The target is a DUF3168 domain-containing protein from Pseudomonadota.

Target sequence: MSAERSFHAALLAGLRAGLGAQVNAIVQGPSATAAAPYVELGELLAGDWSTKDAAGRELRSLVLIRDGSDVPDRAQALGDAAEAALSSLGPALGDWRLVSLVLIRRRLVRERPGWLVLLEHRARLLAG

Starting nanobody, numbered sequentially along the chain: QVQLVETGGGLVQAGGSLRLSCAASGNTSGIFIMGWYRQAPGKQRELVAAIFGDGYTMYADSVQGRFTISRDNAKNAVYLQMNSLTPEDTAVYFCNAYAYVGGSPYIGEAYWGQGTQVTVSS

Predicted complex (target, then binder):
Amino acid sequence: MSAERSFHAALLAGLRAGLGAQVNAIVQGPSATAAAPYVELGELLAGDWSTKDAAGRELRSLVLIRDGSDVPDRAQALGDAAEAALSSLGPALGDWRLVSLVLIRRRLVRERPGWLVLLEHRARLLAG
Amino acid sequence: QVQLVETGGGLVQAGGSLRLSCAASGNTSGIFIMGWYRQAPGKQRELVAAIFGDGYTMYADSVQGRFTISRDNAKNAVYLQMNSLTPEDTAVYFCNAYAYVGGSPYIGEAYWGQGTQVTVSS
């Protein structure tokens, strides 16, 4: 399985384990889900991060957390839970080892109605 | 306030290409993400591609390798080059931007264009 697919699967599994009871859906790809609160995964951007001795990939991910409340408190709490869930990923992801997973940026956006928390992460994986 | 105008939609045969354009106007200096969402009939709006202020790009799994987002900072515009189109790509495509406006450096606002129809025939 590719690094991208392995990481994406781990991301979904981690979010479902950490947030599944608190949200109506956690979705990926072209099928968006209906009712807030929900979590959507954006596409992974991939680049080569190979060392001399091992194949490597660098991935950027976007996690979108949407909540329908008129105050941001639940969206922010879900953002905290998502960060915690992602911090526990790895290190073994099938044929890949998660070397690092770093939160690049967290943003809060007012969407009227509701709130969006954006989590941008960078992952680095090596084969083996 | 940010205003977004999409152009470039239309009808194309499967395997064809289209290039969407989105021009931003208004208080554009606070934009930190621009992107494209799409909504097919009976489905929720979904992320297609995004480009960040630092130039990183993101794509939905379903479009990876076929679509390319790019930005012209001088024109405050983003583009979506769509290649190898299939009927599953048929949707209204919306440009969006997330921006800090109104004096708050901590809370962004979402802005949406009116959408442009893309129809891919078999």
């Amino acid at each position: 399985m590719s690094a991208e697919r392995s990481f994406h699967a781990a991301l979904l599994a981690g979010l479902r384990a950490g947030l599944g009871a608190q949200v109506n859906a956690i979705v990926q790809g072209p099928s968006a889900t209906a009712a807030a609160p929900y979590v959507e995964l954006g596409e992974l951007l991939a680049g080569d991060w190979s060392t001399k001795d091992a194949a490597g990939r660098e991935l950027r991910s976007l996690v979108l957390i949407r909540d329908g409340s008129d105050v941001p408190d639940r969206a922010q709490a879900l953002g905290d839970a998502a960060e915690a869930a992602l911090s526990s990923l790895g290190p073994a992801l099938g044929d890949w080892r998660l070397v690092s997973l770093v939160l690049i940026r967290r943003r809060l956006v007012r969407e009227r109605p509701g709130w969006l928390v954006l989590l941008e992460h960078r992952a680095r994986l090596l084969a083996g | 306030q940010v205003q977004l105008v999409e152009t470039g939609g239309g009808l194309v045969q499967a395997g064809g290409s289209l290039r969407l354009s989105c021009a931003a106007s208004g208080n554009t200096s606070g934009i930190f993400i621009m992107g494209w969402y799409r909504q097919a009939p009976g489905k929720q709006r979904e992320l297609v591609a995004a480009i960040f202020g630092d130039g990183y790009t993101m794509y939905a799994d379903s479009v990876q390798g076929r679509f390319t987002i790019s930005r012209d900072n001088a024109k405050n515009a983003v583009y979506l080059q769509m290649n190898s189109l299939t009927p599953e790509d048929t949707a209204v495509y919306f440009c969006n931007a997330y921006a800090y406006v109104g004096g708050s450096p901590y809370i962004g606002e979402a802005y949406w264009g009116q959408g442009t129809q893309v129809t891919v025939s078999s």

All structures and binding effects here are model predictions, so experiments might show something different.

Binder G108, in CDR3, makes backbone hydrogen bonds with target L108 and R110. With G108S, is the binder predicted to hold the target more firmly?

No, far less firmly, and the starting nanobody remains the parent sequence. The variant cannot be placed reliably on the target. Serine may crowd the paired backbones or restrict a conformation that glycine allows.

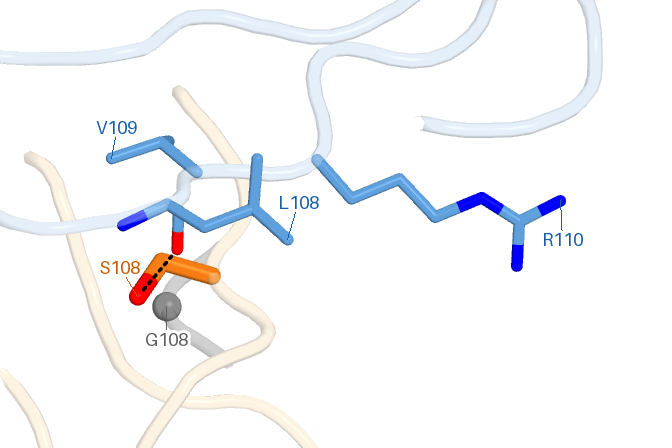
G108S beside target L108, V109 and R110, with the old residue gray, the new one orange and target residues blue. Dashes in these pictures mark polar contacts in a single prediction; the text follows the consensus of the predictions, so the two can differ.

Binder M58, in CDR2, rests against target L45, S61 and L62, while Y100, in CDR3, grazes target R107. How does M58Y+Y100D change predicted affinity?

It raises it, and both mutations enter the parent sequence. In a shifted pose, Y58 meets target G29, P30, G42 and L64 and hydrogen-bonds to E40, while D100 forms a salt bridge with target R107. The broad ring and the charge pair could each help, but their effects cannot be separated.

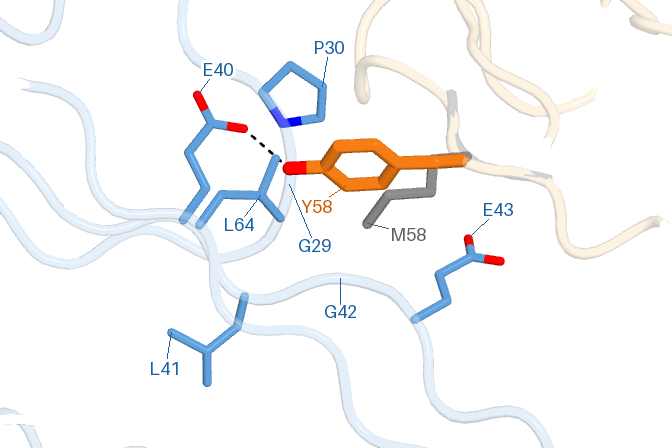
M58Y near target P30, E40, G42 and L64, with the old binder overlaid on the new pose.

Binder G108 still pairs with the backbone of target L108 and R110. After G108A, is the binder expected to attach better?

No, less well, so glycine stays. A108 keeps both backbone partners, and the contacts do not explain the decline. As with serine, a side chain may be awkward here in this pose.

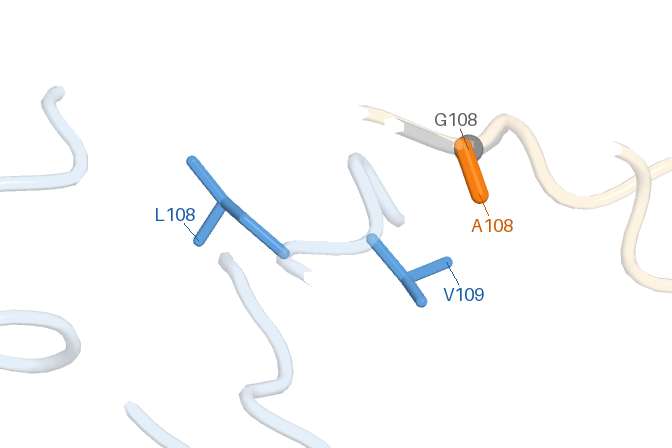
G108A beside target L108 and V109.

Binder Y56, in CDR2, lies against target E43, L45 and L62 and hydrogen-bonds to the E43 backbone. Binder Y98, in CDR3, contacts target V109 and L116 and hydrogen-bonds to E111. Is modelled complex formation favoured or disfavoured by Y56S+Y98F?

Strongly disfavoured, and neither mutation is kept. No dependable pose emerges. Losing the ring at 56, the hydrogen-bonding hydroxyl at 98, or both could be responsible.

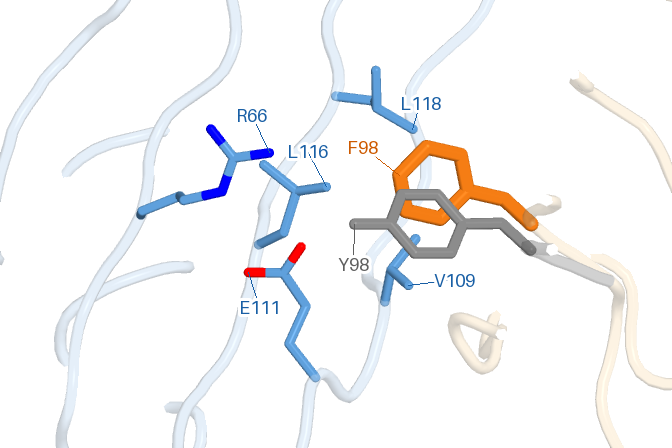
Y98F among target V109, E111, L116 and L118.

Binder I33, in CDR1, only brushes target L118. Does I33L affect predicted binding?

It seems to: predicted binding improves, and L33 joins the parent sequence. The leucine has no consistent target contact, although binder Y56 now reaches target R60. Moving the side chain's branch point may help indirectly, by adjusting the neighbouring loops.

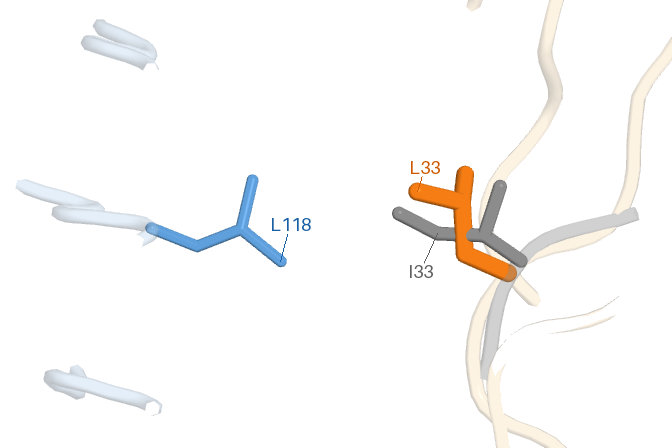
I33L near target L118.

Binder Y58 contacts target G29, P30, G42 and L64 and hydrogen-bonds to E40, while G108 pairs with target L108 and R110. Would Y58G+G108A be expected to bind less well than the parent sequence?

No, better, and both mutations carry forward. The pose shifts, leaving G58 just skimming target L45 and A46, while A108 touches target R107 and keeps its backbone bond to L108. Binder F32, L33 and F52 gain contacts with target R105, L62 and R60, respectively. Since G108A alone hurts an earlier parent sequence, removing the ring at 58 plausibly permits a new fit that accommodates alanine.

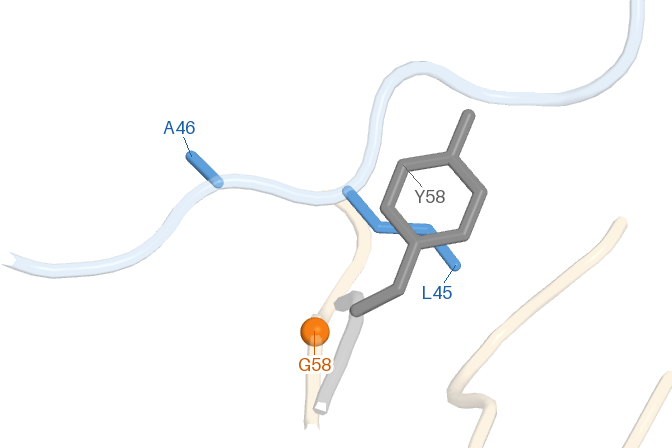
Y58G near target L45 and A46, with the old binder overlaid on the new pose.

Binder F52, in CDR2, sits against target R60 and E120, and Y106, in CDR3, pairs with the backbone of target L108. With F52N+Y106W, would the modelled binder hold on more firmly?

No, far less firmly, so the parent sequence stands. N52 touches target L45 instead, W106 keeps the backbone bond, and binder Y56 loses hydrogen bonds to the backbone of target L45, G47 and E58. Replacing the ring at 52 with a small amide is the likelier cause, though tryptophan may contribute.

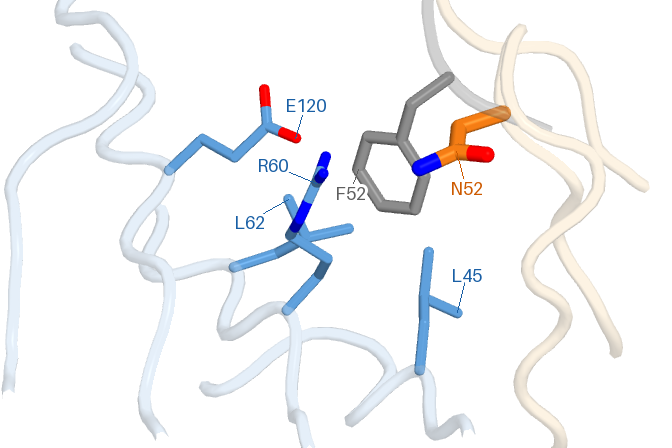
F52N among target L45, R60, L62 and E120.

In CDR3, binder I107 leans on target L108, and A110 scarcely reaches target V109. What does I107V+A110T do to computed affinity?

It lowers it sharply, and the variant is dropped. V107 only grazes target L108 and R110, T110 only grazes target V109 and E111, and binder Y56 loses its bond to the target L45 backbone. The shorter valine may give up hydrophobic contact that threonine does not replace.

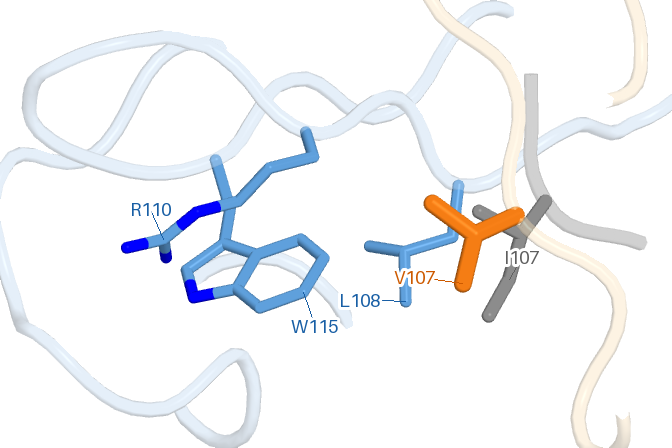
I107V beside target L108, R110 and W115.

Binder L33 touches target L62, and D54, in CDR2, forms a salt bridge with target R60. After L33E+D54G, is the binder predicted to attach better than before?

No, much less well, and the parent sequence is unchanged. The complex has no trustworthy arrangement. Either mutation could explain this, since one puts a charge against a hydrophobic leucine and the other removes a charge pair.

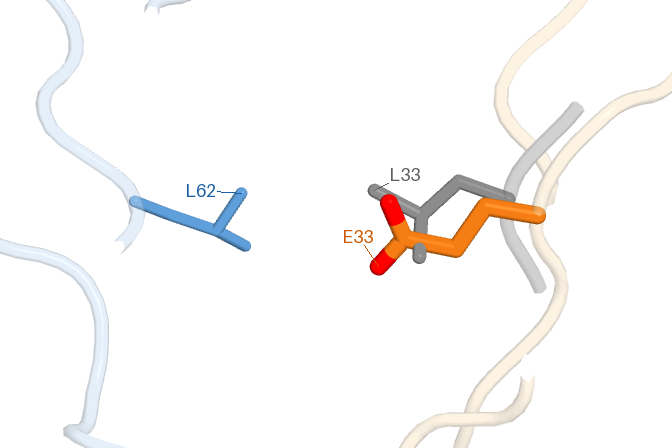
L33E near target L62, with the variant overlaid on the earlier design's pose.

Binder F32, in CDR1, lies against target R105 and R107, while Y59, in CDR2, skims target L44, L45 and A46. Does F32Y+Y59V favour or disfavour the modelled complex?

It favours it, and the variant becomes the parent sequence. Y32 keeps both arginine contacts, and V59 makes a backbone hydrogen bond with target L45. In the binder framework, L47 gains target G42 and L44, and W112 gains target P30, although binder Y56 loses its bonds to the target backbone. Valine suits extended strands and may encourage the new pairing, but it is not tested alone.

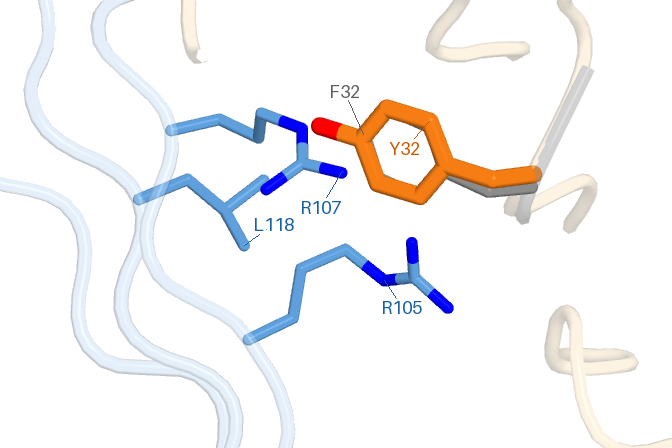
F32Y beside target R105, R107 and L118.

Binder Y32 contacts target R105 and R107, and D54 pairs with target R60. Does Y32F+D54S make a difference to predicted binding?

It seems to: predicted binding weakens greatly, so neither mutation is kept. F32 touches target R107 and L118, while S54 finds no lasting partner. Phenylalanine at 32 serves in earlier parent sequences, which points to the lost salt bridge as the likelier cost.

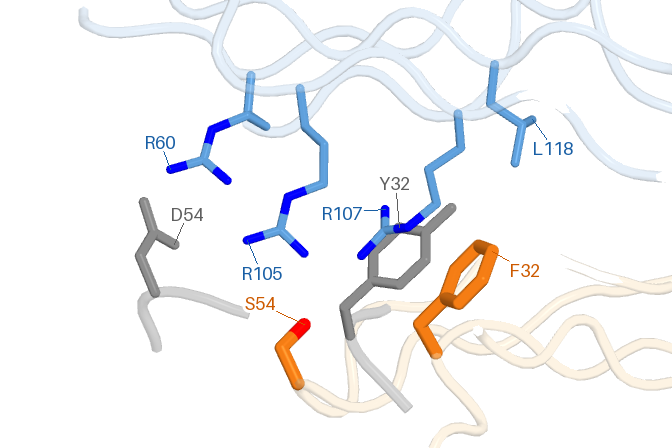
Y32F+D54S with target R60, R105, R107 and L118.

Again, binder Y32 rests on target R105 and R107, and D54 bridges to target R60. Would Y32H+D54T be predicted to bind less well than the parent sequence?

Yes, far less well, and it is set aside. No convincing pose is found. Threonine, like glycine and serine, cannot supply a negative charge opposite target R60, though the smaller, more polar ring at 32 may also matter.

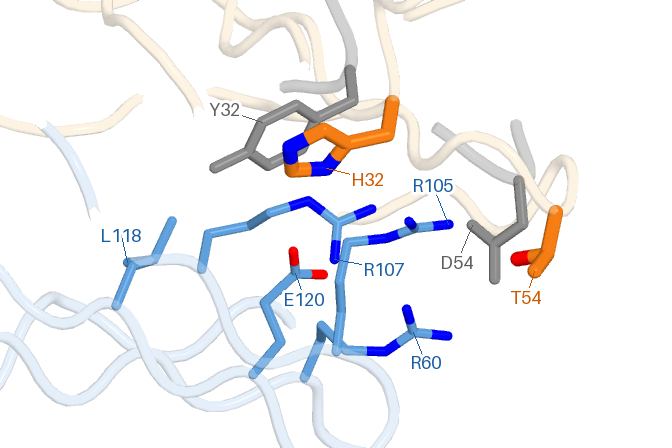
Y32H+D54T with target R60, R105, R107 and E120.

Binder Y56 lies against target R60, and A110 lightly touches target V109, R110 and E111. Given Y56E+A110W, would the binder be expected to grip more firmly?

No, much less firmly, and the parent sequence stays. E56 forms a salt bridge with target R60 but also approaches the negative target E58. W110 reaches target L116 and L118, while binder L33, A108 and W112 lose contacts with target L62, R107 and P30, respectively. Charge repulsion, displacement by the bulky tryptophan, or both may outweigh the gains.

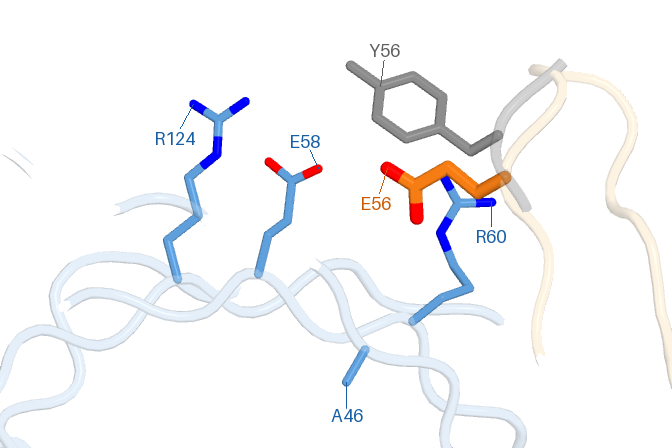
Y56E among target A46, E58, R60 and R124.

Binder V59 and Y106 make backbone hydrogen bonds with target L45 and L108, respectively. How does V59I+Y106F change predicted affinity?

It leaves it about the same, and the parent sequence is retained. I59 and F106 preserve both bonds. These contacts run through the main chain, which probably explains why similar side chains matter little.

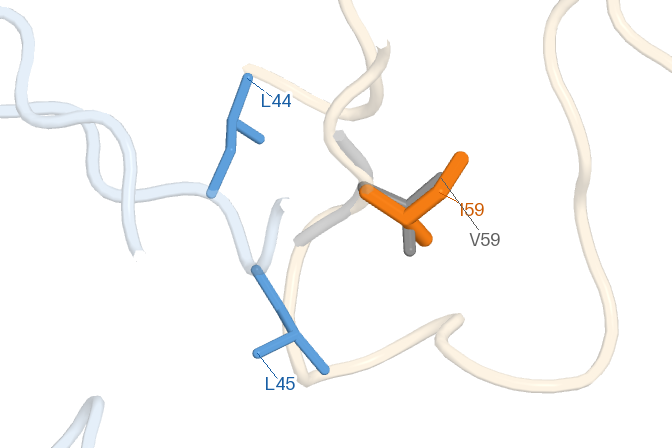
V59I beside target L44 and L45.

Binder F52 nestles against target L44, R60 and E120, while G58 hardly meets target L44, L45 and A46. After F52W+G58Y, does the modelled binder attach better?

No, far less well, and both mutations are discarded. The variant has no reliable placement. Two enlarged side chains may overcrowd CDR2. Tyrosine at 58 belongs to an earlier improvement, but in a different pose.

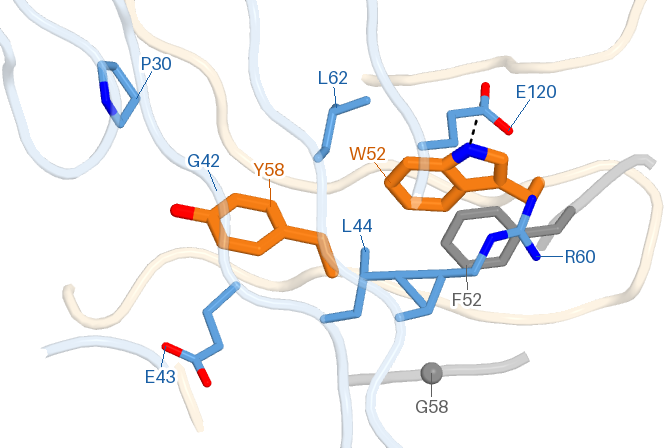
F52W+G58Y with target P30, L44, R60, L62 and E120.

Binder Y32 touches target R105 and R107, and Y106 pairs with the backbone of target L108. Is predicted complex formation favoured or disfavoured by Y32F+Y106K?

Favoured, and both mutations pass into the parent sequence. F32 keeps both arginines and adds target L118. K106 lies against target R107 despite their like charges, and binder A108 loses its contact with that arginine. The extra hydrophobic contact may help, but the contacts do not clearly explain the gain. The result also suggests that D54S is the harmful part of Y32F+D54S.

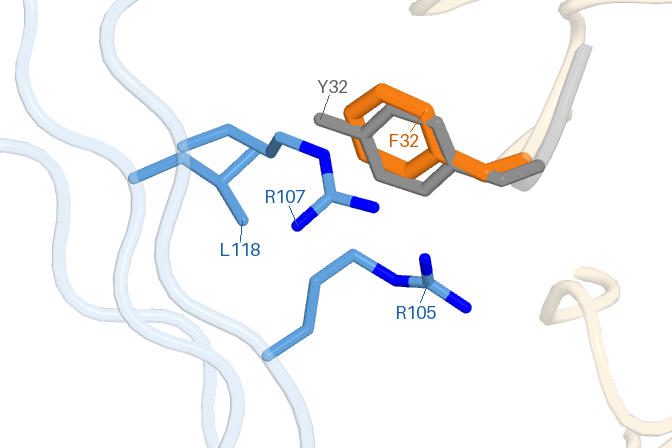
Y32F beside target R105, R107 and L118.

Binder Y56 contacts target A46, E58 and R60 and hydrogen-bonds to E58, while D100 forms a salt bridge with target R107. Would Y56F+D100Y be expected to bind less well than the parent sequence?

Yes, less well, so it is not adopted. F56 keeps its neighbours but loses the hydrogen bond, and Y100 trades the salt bridge for a hydrogen bond to target R107. Binder D54 also comes near the like-charged target E120. Either weakened polar interaction could contribute.

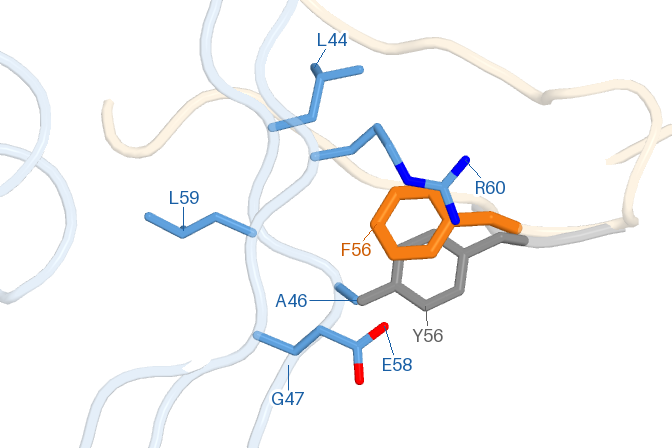
Y56F among target A46, E58 and R60.

The best design overall carries I33L+M58G+Y59V+Y100D+Y106K+G108A. It is predicted to bind far better than the starting nanobody, with a confidently modelled interface.

Its sequence: QVQLVETGGGLVQAGGSLRLSCAASGNTSGIFLMGWYRQAPGKQRELVAAIFGDGYTGVADSVQGRFTISRDNAKNAVYLQMNSLTPEDTAVYFCNAYADVGGSPKIAEAYWGQGTQVTVSS

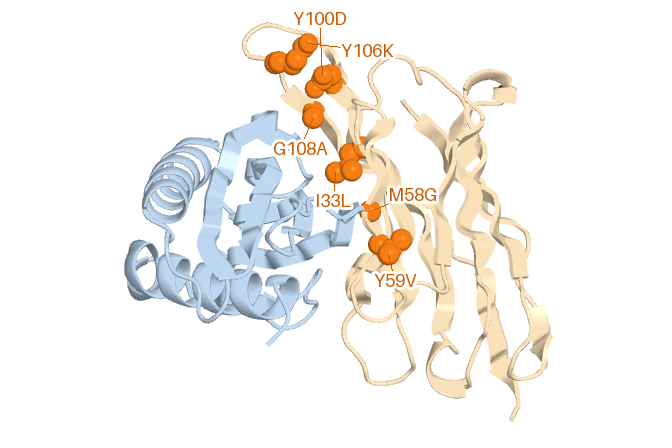
The whole final complex, with the target pale blue, the binder pale orange and side chains that differ from the start as orange spheres.

The predictions favour a binder that meets this target's exposed arginines with both acids and rings. Binder D54, D100 and E109 pair with target R60, R107 and R112, respectively. Binder F52 and Y56 lie against target R60, with the tyrosine also hydrogen-bonding to target E58, and binder F32 covers target R105, R107 and L118. Hydrophobic contacts complete the fit: binder L33 on target L62, L47 on target L44, Y98 on target V109 and L118, and I107 on target R110 and W115.

They also favour backbone pairing, with valine or isoleucine at binder 59 opposite target L45 and a small residue at 108 opposite target L108 and R110. Alanine at 108 is favoured only alongside glycine at 58, whereas position 106 accepts tyrosine, phenylalanine or lysine.

The changes to avoid in the binder are serine at 108, removing the acid at 54 or 100, adding an acid at 33 or 56, stripping the ring from 52 or 56, shortening 107, and adding bulk at 52, 58 or 110 in the final pose. Most of these preferences are inferred from paired mutations, so each position's share remains uncertain.